The binder covers a surface of a Flavobacteriaceae head-tail adaptor protein that is formed by several strands, the loops beside them and a short helix. It is an 87-residue minibinder that meets this surface with its first two helices. All structures and binding effects described here are computed and have yet to be confirmed by experiment.

Target sequence: MNRNEAYIGELTERVTIQSYVESKSQSTGATTSTWQVLKNCWAKVEDVSGTEEIEGRIVYVNKKSFVLRYDARLVGPGATKEKQVLFDDEKYNIVSVSKIGVKRYLRIKAFKID

Starting binder sequence: SNKEKYAPLNSMIFIIFSLYNLSDEQQIKIDELFFEYSDKFSKEDAKEVKELLEKEGNVKDLIKALDSEKFKNFRELMEKVEEIIEQ

Co-folded model of the target and the binder:
């Protein structure tokens, strides 16, 4: 058994991955933008203590780790740009996505936004 | 808790992904199907079907084992999963 099997049966929370989608009206040229559901998925959710540097100060922020099954749409340069996690009616900005194993899982680290 | 309700389903997804050489698209579709059906099952039935999957070792034989009316929704889910596996 390898480390990737440690998540067997543990992805039991429901989360939504949202994408910010822009469209432009052909008649007016006006840009409209909405958050749309990319997918609903299973995740293991963990609280992560963390800090960010803001204007030269160290600030503690609420971070969460979302472990979910591998999805190539979330991997690679720019893949998480303009994406958010919705969990428990709260929105989270994605800080990083890392792979766990070979195409097994992804870990999304994100912080809550107001 | 929701953990007890959903853990057998997520274990079944892992088992299926281990049994077959699935493309990324196939894995996403199967994951979404389990998500879509997840509230149609009791935790007791989900645990029982997971154990049957472990025993049968493949989806086709699991479908044959799910022949009673109480497993109608699980059989429907597994039939859709088998269709994706064969794509």
């Amino acid at each position: 058994m390898n480390r990737n099997e440690a998540y067997i049966g543990e992805l039991t929370e429901r989360v939504t991955i949202q994408s910010y989608v822009e469209s432009k009206s052909q008649s007016t040229g006006a840009t409209t933008s909405t958050w749309q559901v990319l997918k609903n998925c299973w995740a293991k959710v963990e609280d992560v203590s963390g800090t960010e540097e803001i204007e030269g100060r160290i600030v503690y922020v609420n971070k969460k780790s979302f472990v979910l099954r591998y999805d190539a749409r979330l991997v690679g340069p720019g893949a998480t740009k303009e994406k958010q996690v919705l969990f428990d009616d709260e929105k989270y900005n994605i800080v990083s996505v890392s792979k766990i194993g070979v195409k097994r899982y992804l870990r999304i680290k994100a912080f809550k936004i107001d | 808790s929701n953990k007890e309700k959903y853990a057998p389903l997520n274990s079944m997804i892992f088992i299926i992904f281990s049994l077959y050489n699935l493309s990324d698209e196939q894995q996403i579709k199967i994951d979404e199907l389990f998500f879509e059906y997840s509230d149609k099952f009791s935790k007791e039935d989900a645990k029982e079907v997971k154990e049957l999957l472990e025993k049968e070792g493949n989806v086709k034989d699991l479908i044959k084992a799910l022949d009673s009316e109480k497993f109608k929704n699980f059989r429907e889910l597994m039939e859709k999963v088998e269709e994706i596996i064969e794509q």

Each variant is compared with the working design, the best so far, which is initially the starting binder. Mutations always refer to the binder.

The first variant combines I28E and F35H in helix 2. Ile28 grazes target Asp71 and Arg73, while Phe35 rests against target Arg14, Asn40, Cys41 and Trp42. The pair is expected to reduce affinity sharply, and no reliable binding mode emerges. A smaller, more polar histidine may cover the tryptophan patch poorly, though the glutamate could also contribute.

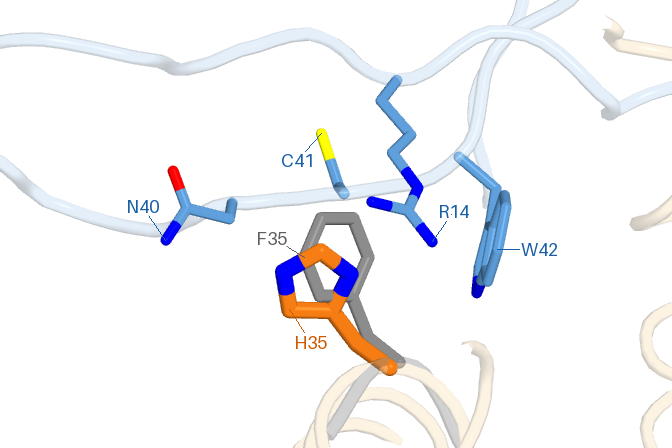
F35H, overlaid on the earlier pose, near target Arg14, Asn40, Cys41 and Trp42, with the old side chain gray, the new one orange and target residues blue. Only one of the repeated predictions is pictured each time, with dashes for its possible hydrogen bonds; a bond that most other predictions lack is treated as absent in the text.

D24S and E32L remove two acids from helix 2. Asp24 forms a salt bridge with target Lys103, and Glu32 lightly touches target Lys39 and Arg73. The predicted effect is strongly negative. The binder's placement becomes uncertain, perhaps because it has less negative charge to offer these basic residues.

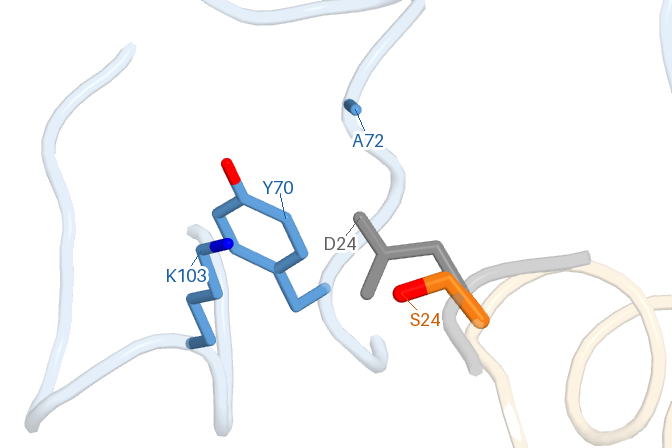
D24S with target Tyr70, Ala72 and Lys103.

The next variant carries F14L, F17L and D31N. In helix 1, Phe14 packs against target Glu5 and Ile8, and Phe17 brushes target Arg69, with which Asp31 of helix 2 forms a salt bridge. It comes out far behind in the prediction, with no dependable pose. Lost aromatic surface and lost charge pairing are both plausible causes.

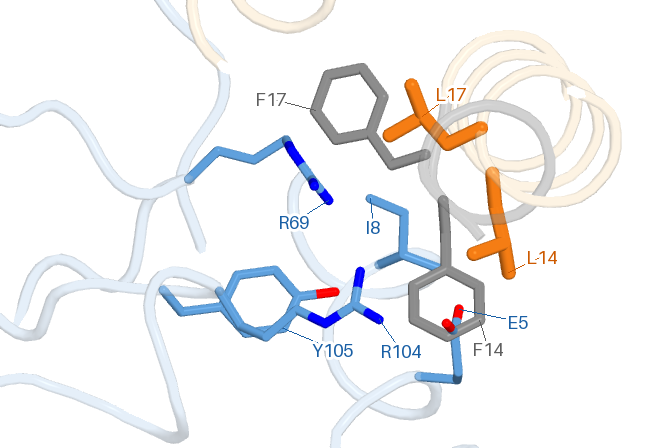
F14L and F17L with target Glu5, Ile8, Arg69, Arg104 and Tyr105.

D24R and E32K reverse the charges of the acid paired with target Lys103 and the acid near target Lys39 and Arg73. A large reduction in affinity is expected. No convincing complex forms, which would fit repulsion between the new cations and the target's own.

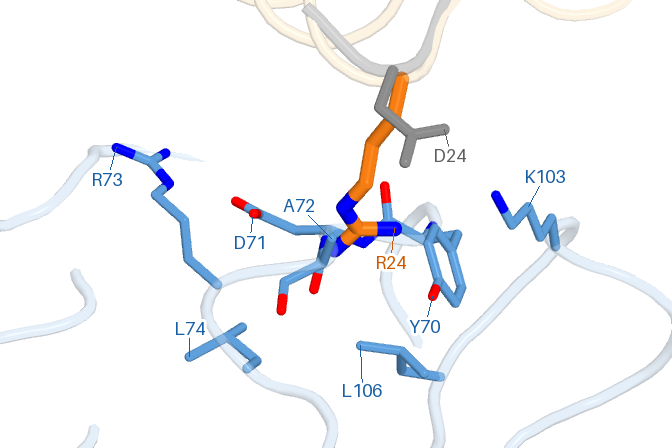
D24R, overlaid on the earlier pose, with target Tyr70, Asp71, Ala72, Arg73 and Lys103.

At the same two positions, D24E lengthens the partner of target Lys103 and E32K again replaces the lightly engaged glutamate. Predicted affinity is essentially unchanged. Glu24 lies against target Tyr70 instead of bridging to the lysine, and Lys32 has no lasting contact. Only position 24 differs from the preceding variant, so that loss traces to arginine in place of an acid. Negative charge here seems to matter more than the particular salt bridge.

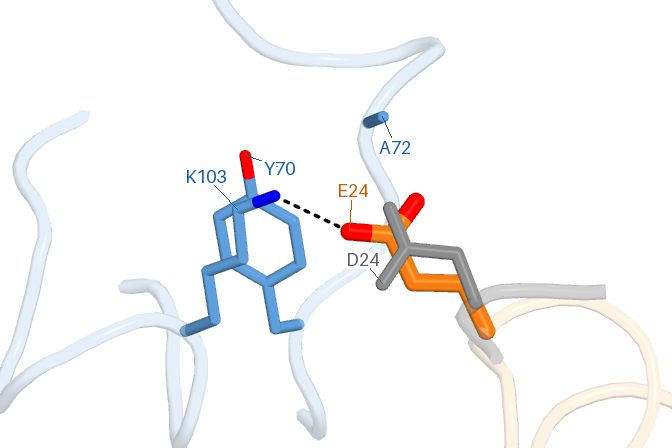
D24E with target Tyr70, Ala72 and Lys103.

I28D alone replaces the isoleucine that skims target Asp71 and Arg73. The variant comes out level in the prediction. Asp28 holds no steady contact. Elsewhere, binder Ile13 and Asp31 reach target Trp42, while binder Tyr6 and Asn10 give up some contacts. A hydrophobic residue appears unnecessary at position 28, which points tentatively to F35H as the source of the earlier loss with I28E.

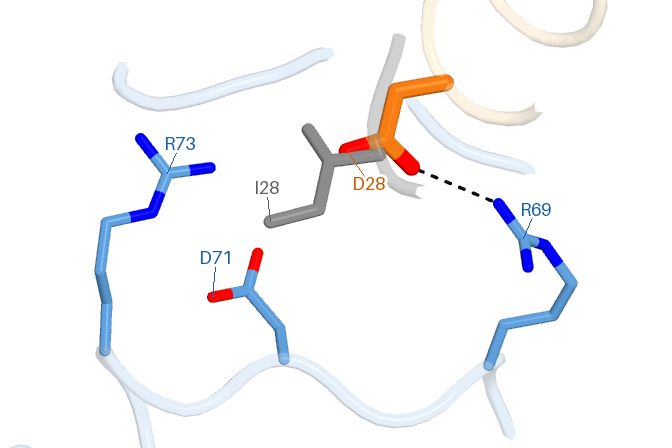
I28D with target Arg69, Asp71 and Arg73.

D39S removes the helix 2 aspartate that pairs with target Arg14. The predicted effect is neutral. Ser39 makes no persistent contact, so the salt bridge probably contributes little, as is common for ion pairs exposed to water.

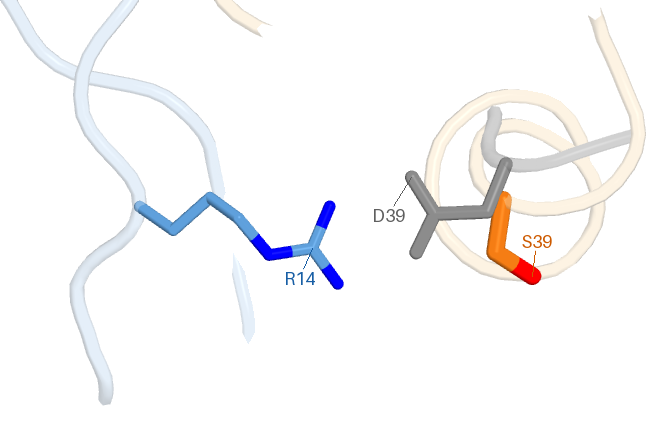
D39S with target Arg14.

K3Y, A7Y and F34L are tested together. In helix 1, Lys3 lies against target Thr12 and Ala7 against target Gly9, while Phe34 in helix 2 just reaches target Trp42. The variant is expected to reduce affinity, and its pose is uncertain. Tyrosine may be too bulky where alanine approaches the glycine loop, but its effect is not isolated.

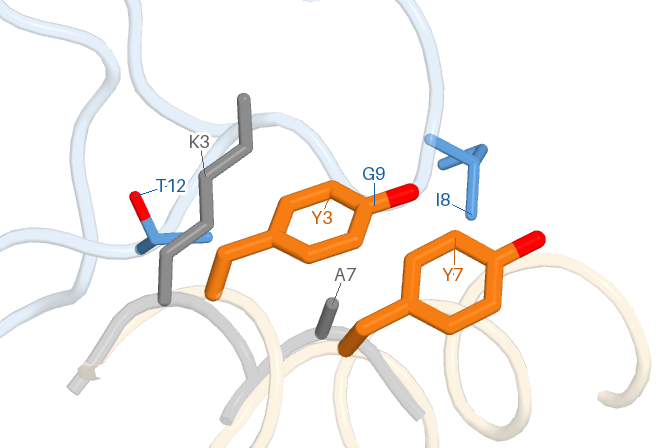
A7Y and K3Y with target Ile8, Gly9 and Thr12.

I28M, F35R and S38N all fall in helix 2. Ile28 has only glancing contacts, Phe35 covers the target patch around Trp42, and Ser38 touches that tryptophan and hydrogen-bonds to target Arg14. The combination falls far behind in the prediction and cannot be placed reliably. As with histidine, losing the phenyl ring at position 35 is a likely factor, and an arginine there may also repel target Arg14.

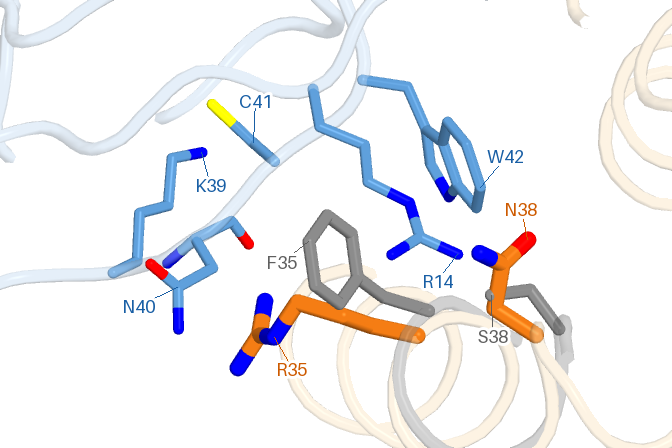
F35R and S38N, overlaid on the earlier pose, with target Arg14, Lys39, Asn40, Cys41 and Trp42.

Another variant joins A7Q and S11F with D31N. Ala7 sits against target Gly9, Ser11 grazes target Ile8 and Gly9, and Asp31 pairs with target Arg69. The predicted effect is large and negative, leaving no well-defined complex. Larger side chains may crowd the target loop. Both variants containing D31N also fare badly, suggesting that its lost charge matters, although it is never tested alone.

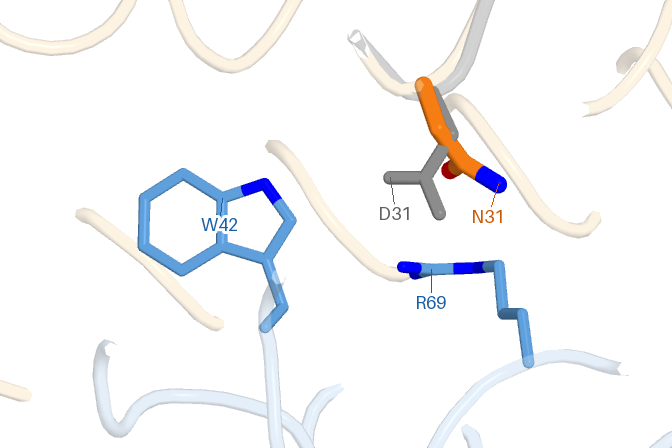
D31N, overlaid on the earlier pose, with target Trp42 and Arg69.

S18D changes a helix 1 serine that has no steady contact with the target. It is expected to enhance affinity, and the variant becomes the working design. Asp18 forms a salt bridge with target Arg104, while binder Phe14 gains packing against target Arg104 and Tyr105, and binder Asp24 against target Ala72. Some contacts with target Arg14 and Trp42 are lost. The added acid probably draws helix 1 toward the basic loop that carries Arg104.

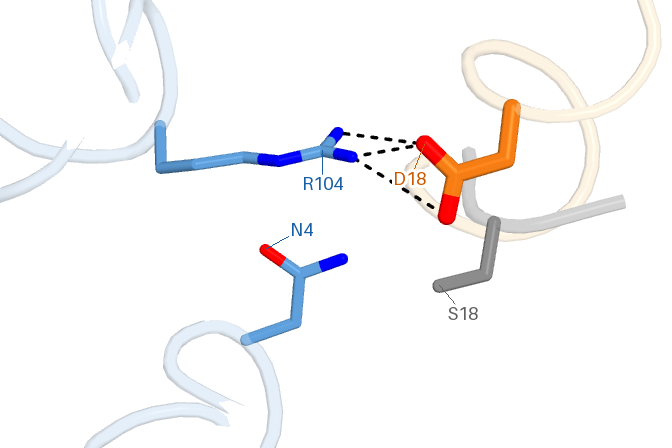
S18D with target Asn4 and Arg104.

On this background, Y6F, F14I and I28V each trim a side chain. Tyr6 contacts target Trp42, Phe14 lies among target Ile8, Arg69, Arg104 and Tyr105, and Ile28 now packs against target Asp71 and Arg73. Affinity is expected to drop steeply, and no trustworthy pose results. Since position 28 has already tolerated aspartate, suspicion falls on the lost ring at position 14 or the lost hydroxyl at position 6.

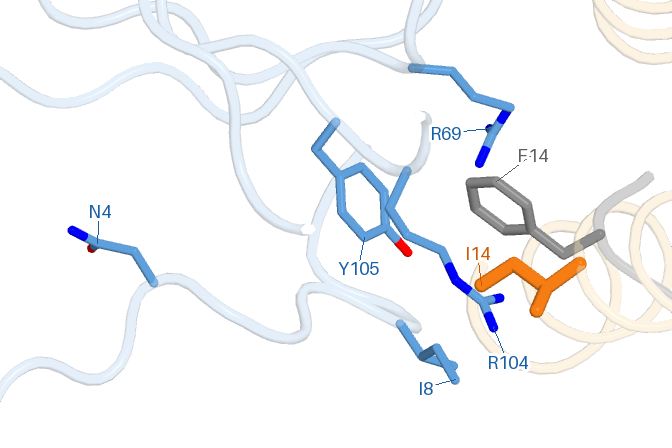
F14I with target Asn4, Ile8, Arg69, Arg104 and Tyr105.

N10D, I13T and I28T are introduced together. Asn10 touches target Ile8 and hydrogen-bonds to target Arg69, Ile13 leans on the same arginine, and Ile28 meets target Asp71 and Arg73. The variant comes out ahead in the prediction, and all three mutations enter the working design. Asp10 forms a salt bridge with target Arg69 and a hydrogen bond to the backbone of target Gly9. Thr13 also hydrogen-bonds to that arginine, while Thr28 makes only faint contacts. Better polar partners for the arginine may explain the gain, which comes despite the loss of salt bridges from binder Asp18 to target Arg104 and from binder Asp31 to target Lys39.

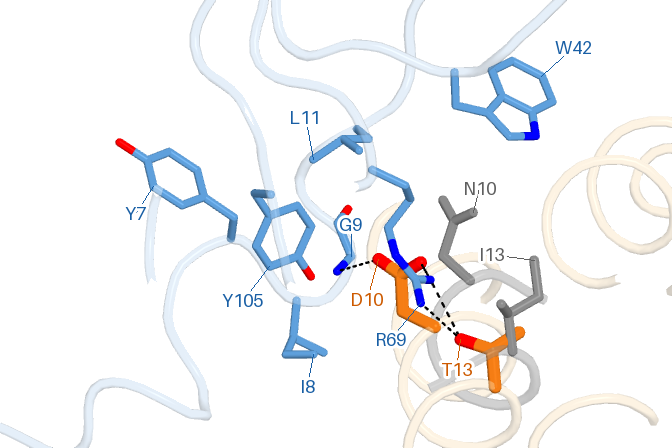
N10D and I13T with target Ile8, Gly9, Leu11, Trp42 and Arg69.

D10N undoes the aspartate that engages target Ile8, Gly9 and Arg69, while F14Q replaces the ring lying among target Ile8, Arg69, Arg104 and Tyr105. The predicted effect is strongly negative, and the binding mode is unresolved. Earlier designs bind in the models with Asn10, so F14Q is the likelier cause, consistent with the variants carrying leucine or isoleucine there.

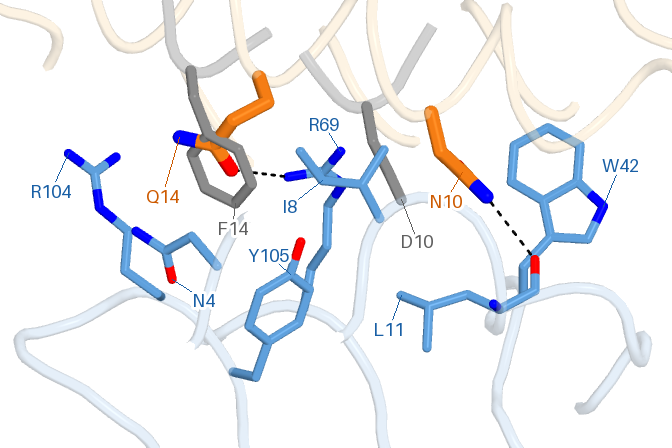
D10N and F14Q with target Ile8, Trp42, Arg69, Arg104 and Tyr105.

Y6V and S38K alter two neighbors of target Trp42. Tyr6 packs against it and against target Gly9 and Thr12, and Ser38 hydrogen-bonds to it. This variant comes out well behind in the prediction, without a credible pose. Valine may be too short to span the tyrosine's contacts, and lysine would bring bulk and positive charge near target Arg14.

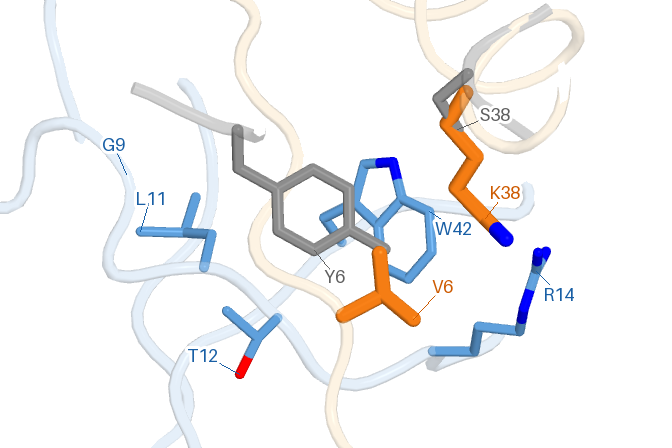
Y6V and S38K, overlaid on the earlier pose, with target Gly9, Thr12, Arg14 and Trp42.

E32D and D39Y modify helix 2. Glu32 now touches target Lys39 and pairs with target Arg73, but also lies near the like-charged target Asp71. Asp39 bridges to target Arg14. The pair is expected to enhance affinity, and both mutations are kept. Tyr39 hydrogen-bonds to target Arg14 and packs against target Trp42, Asp32 barely reaches the target, and binder Asp18 regains its bridge to target Arg104. Tyrosine may add packing that neither aspartate nor serine provides, and the shorter acid may ease repulsion, but the two effects cannot be separated.

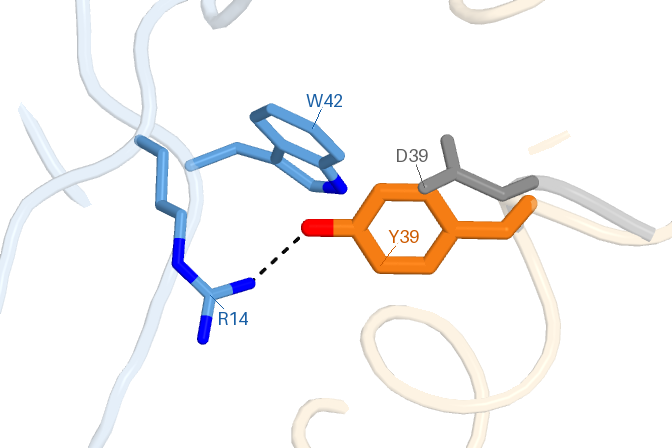
D39Y with target Arg14 and Trp42.

This design is the best overall. It carries N10D, I13T, S18D, I28T, E32D and D39Y, comes out far ahead of the starting binder in the prediction, and has a confidently modelled interface.

Final binder sequence: SNKEKYAPLDSMTFIIFDLYNLSDEQQTKIDDLFFEYSYKFSKEDAKEVKELLEKEGNVKDLIKALDSEKFKNFRELMEKVEEIIEQ

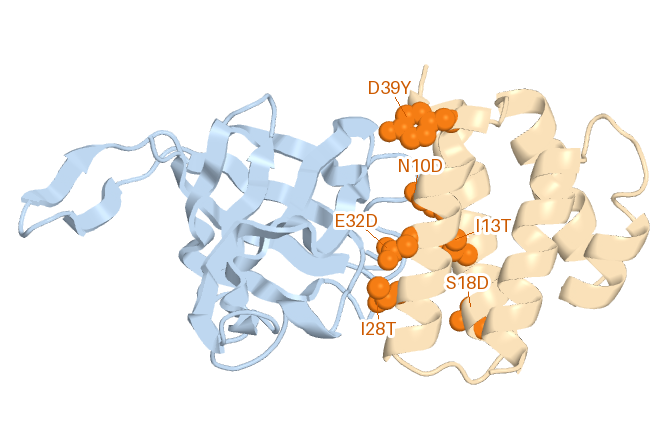
The final complex, with the target pale blue, the binder pale orange and side chains that differ from the start as orange spheres.

For this target, the predictions favor aromatic packing supported by acidic and polar side chains. Binder Tyr6, Phe35 and Tyr39 gather around target Trp42, with the small Ser38 hydrogen-bonding to it, while binder Phe14 fits among target Ile8, Arg69, Arg104 and Tyr105. Acids are favored at binder position 18 facing target Arg104, at 24 near target Lys103, and probably at 31 facing target Arg69. Binder Thr13 also suits that arginine, and Asp10 hydrogen-bonds to the target Gly9 backbone, although its salt bridge is absent from the final model. Positions 28 and 32 appear more tolerant. The predictions argue against a positive charge at position 24 and, on the weaker evidence of combined mutations, against replacing Tyr6, Phe14 or Phe35, neutralizing Asp31, or enlarging binder residues 7, 11 and 38.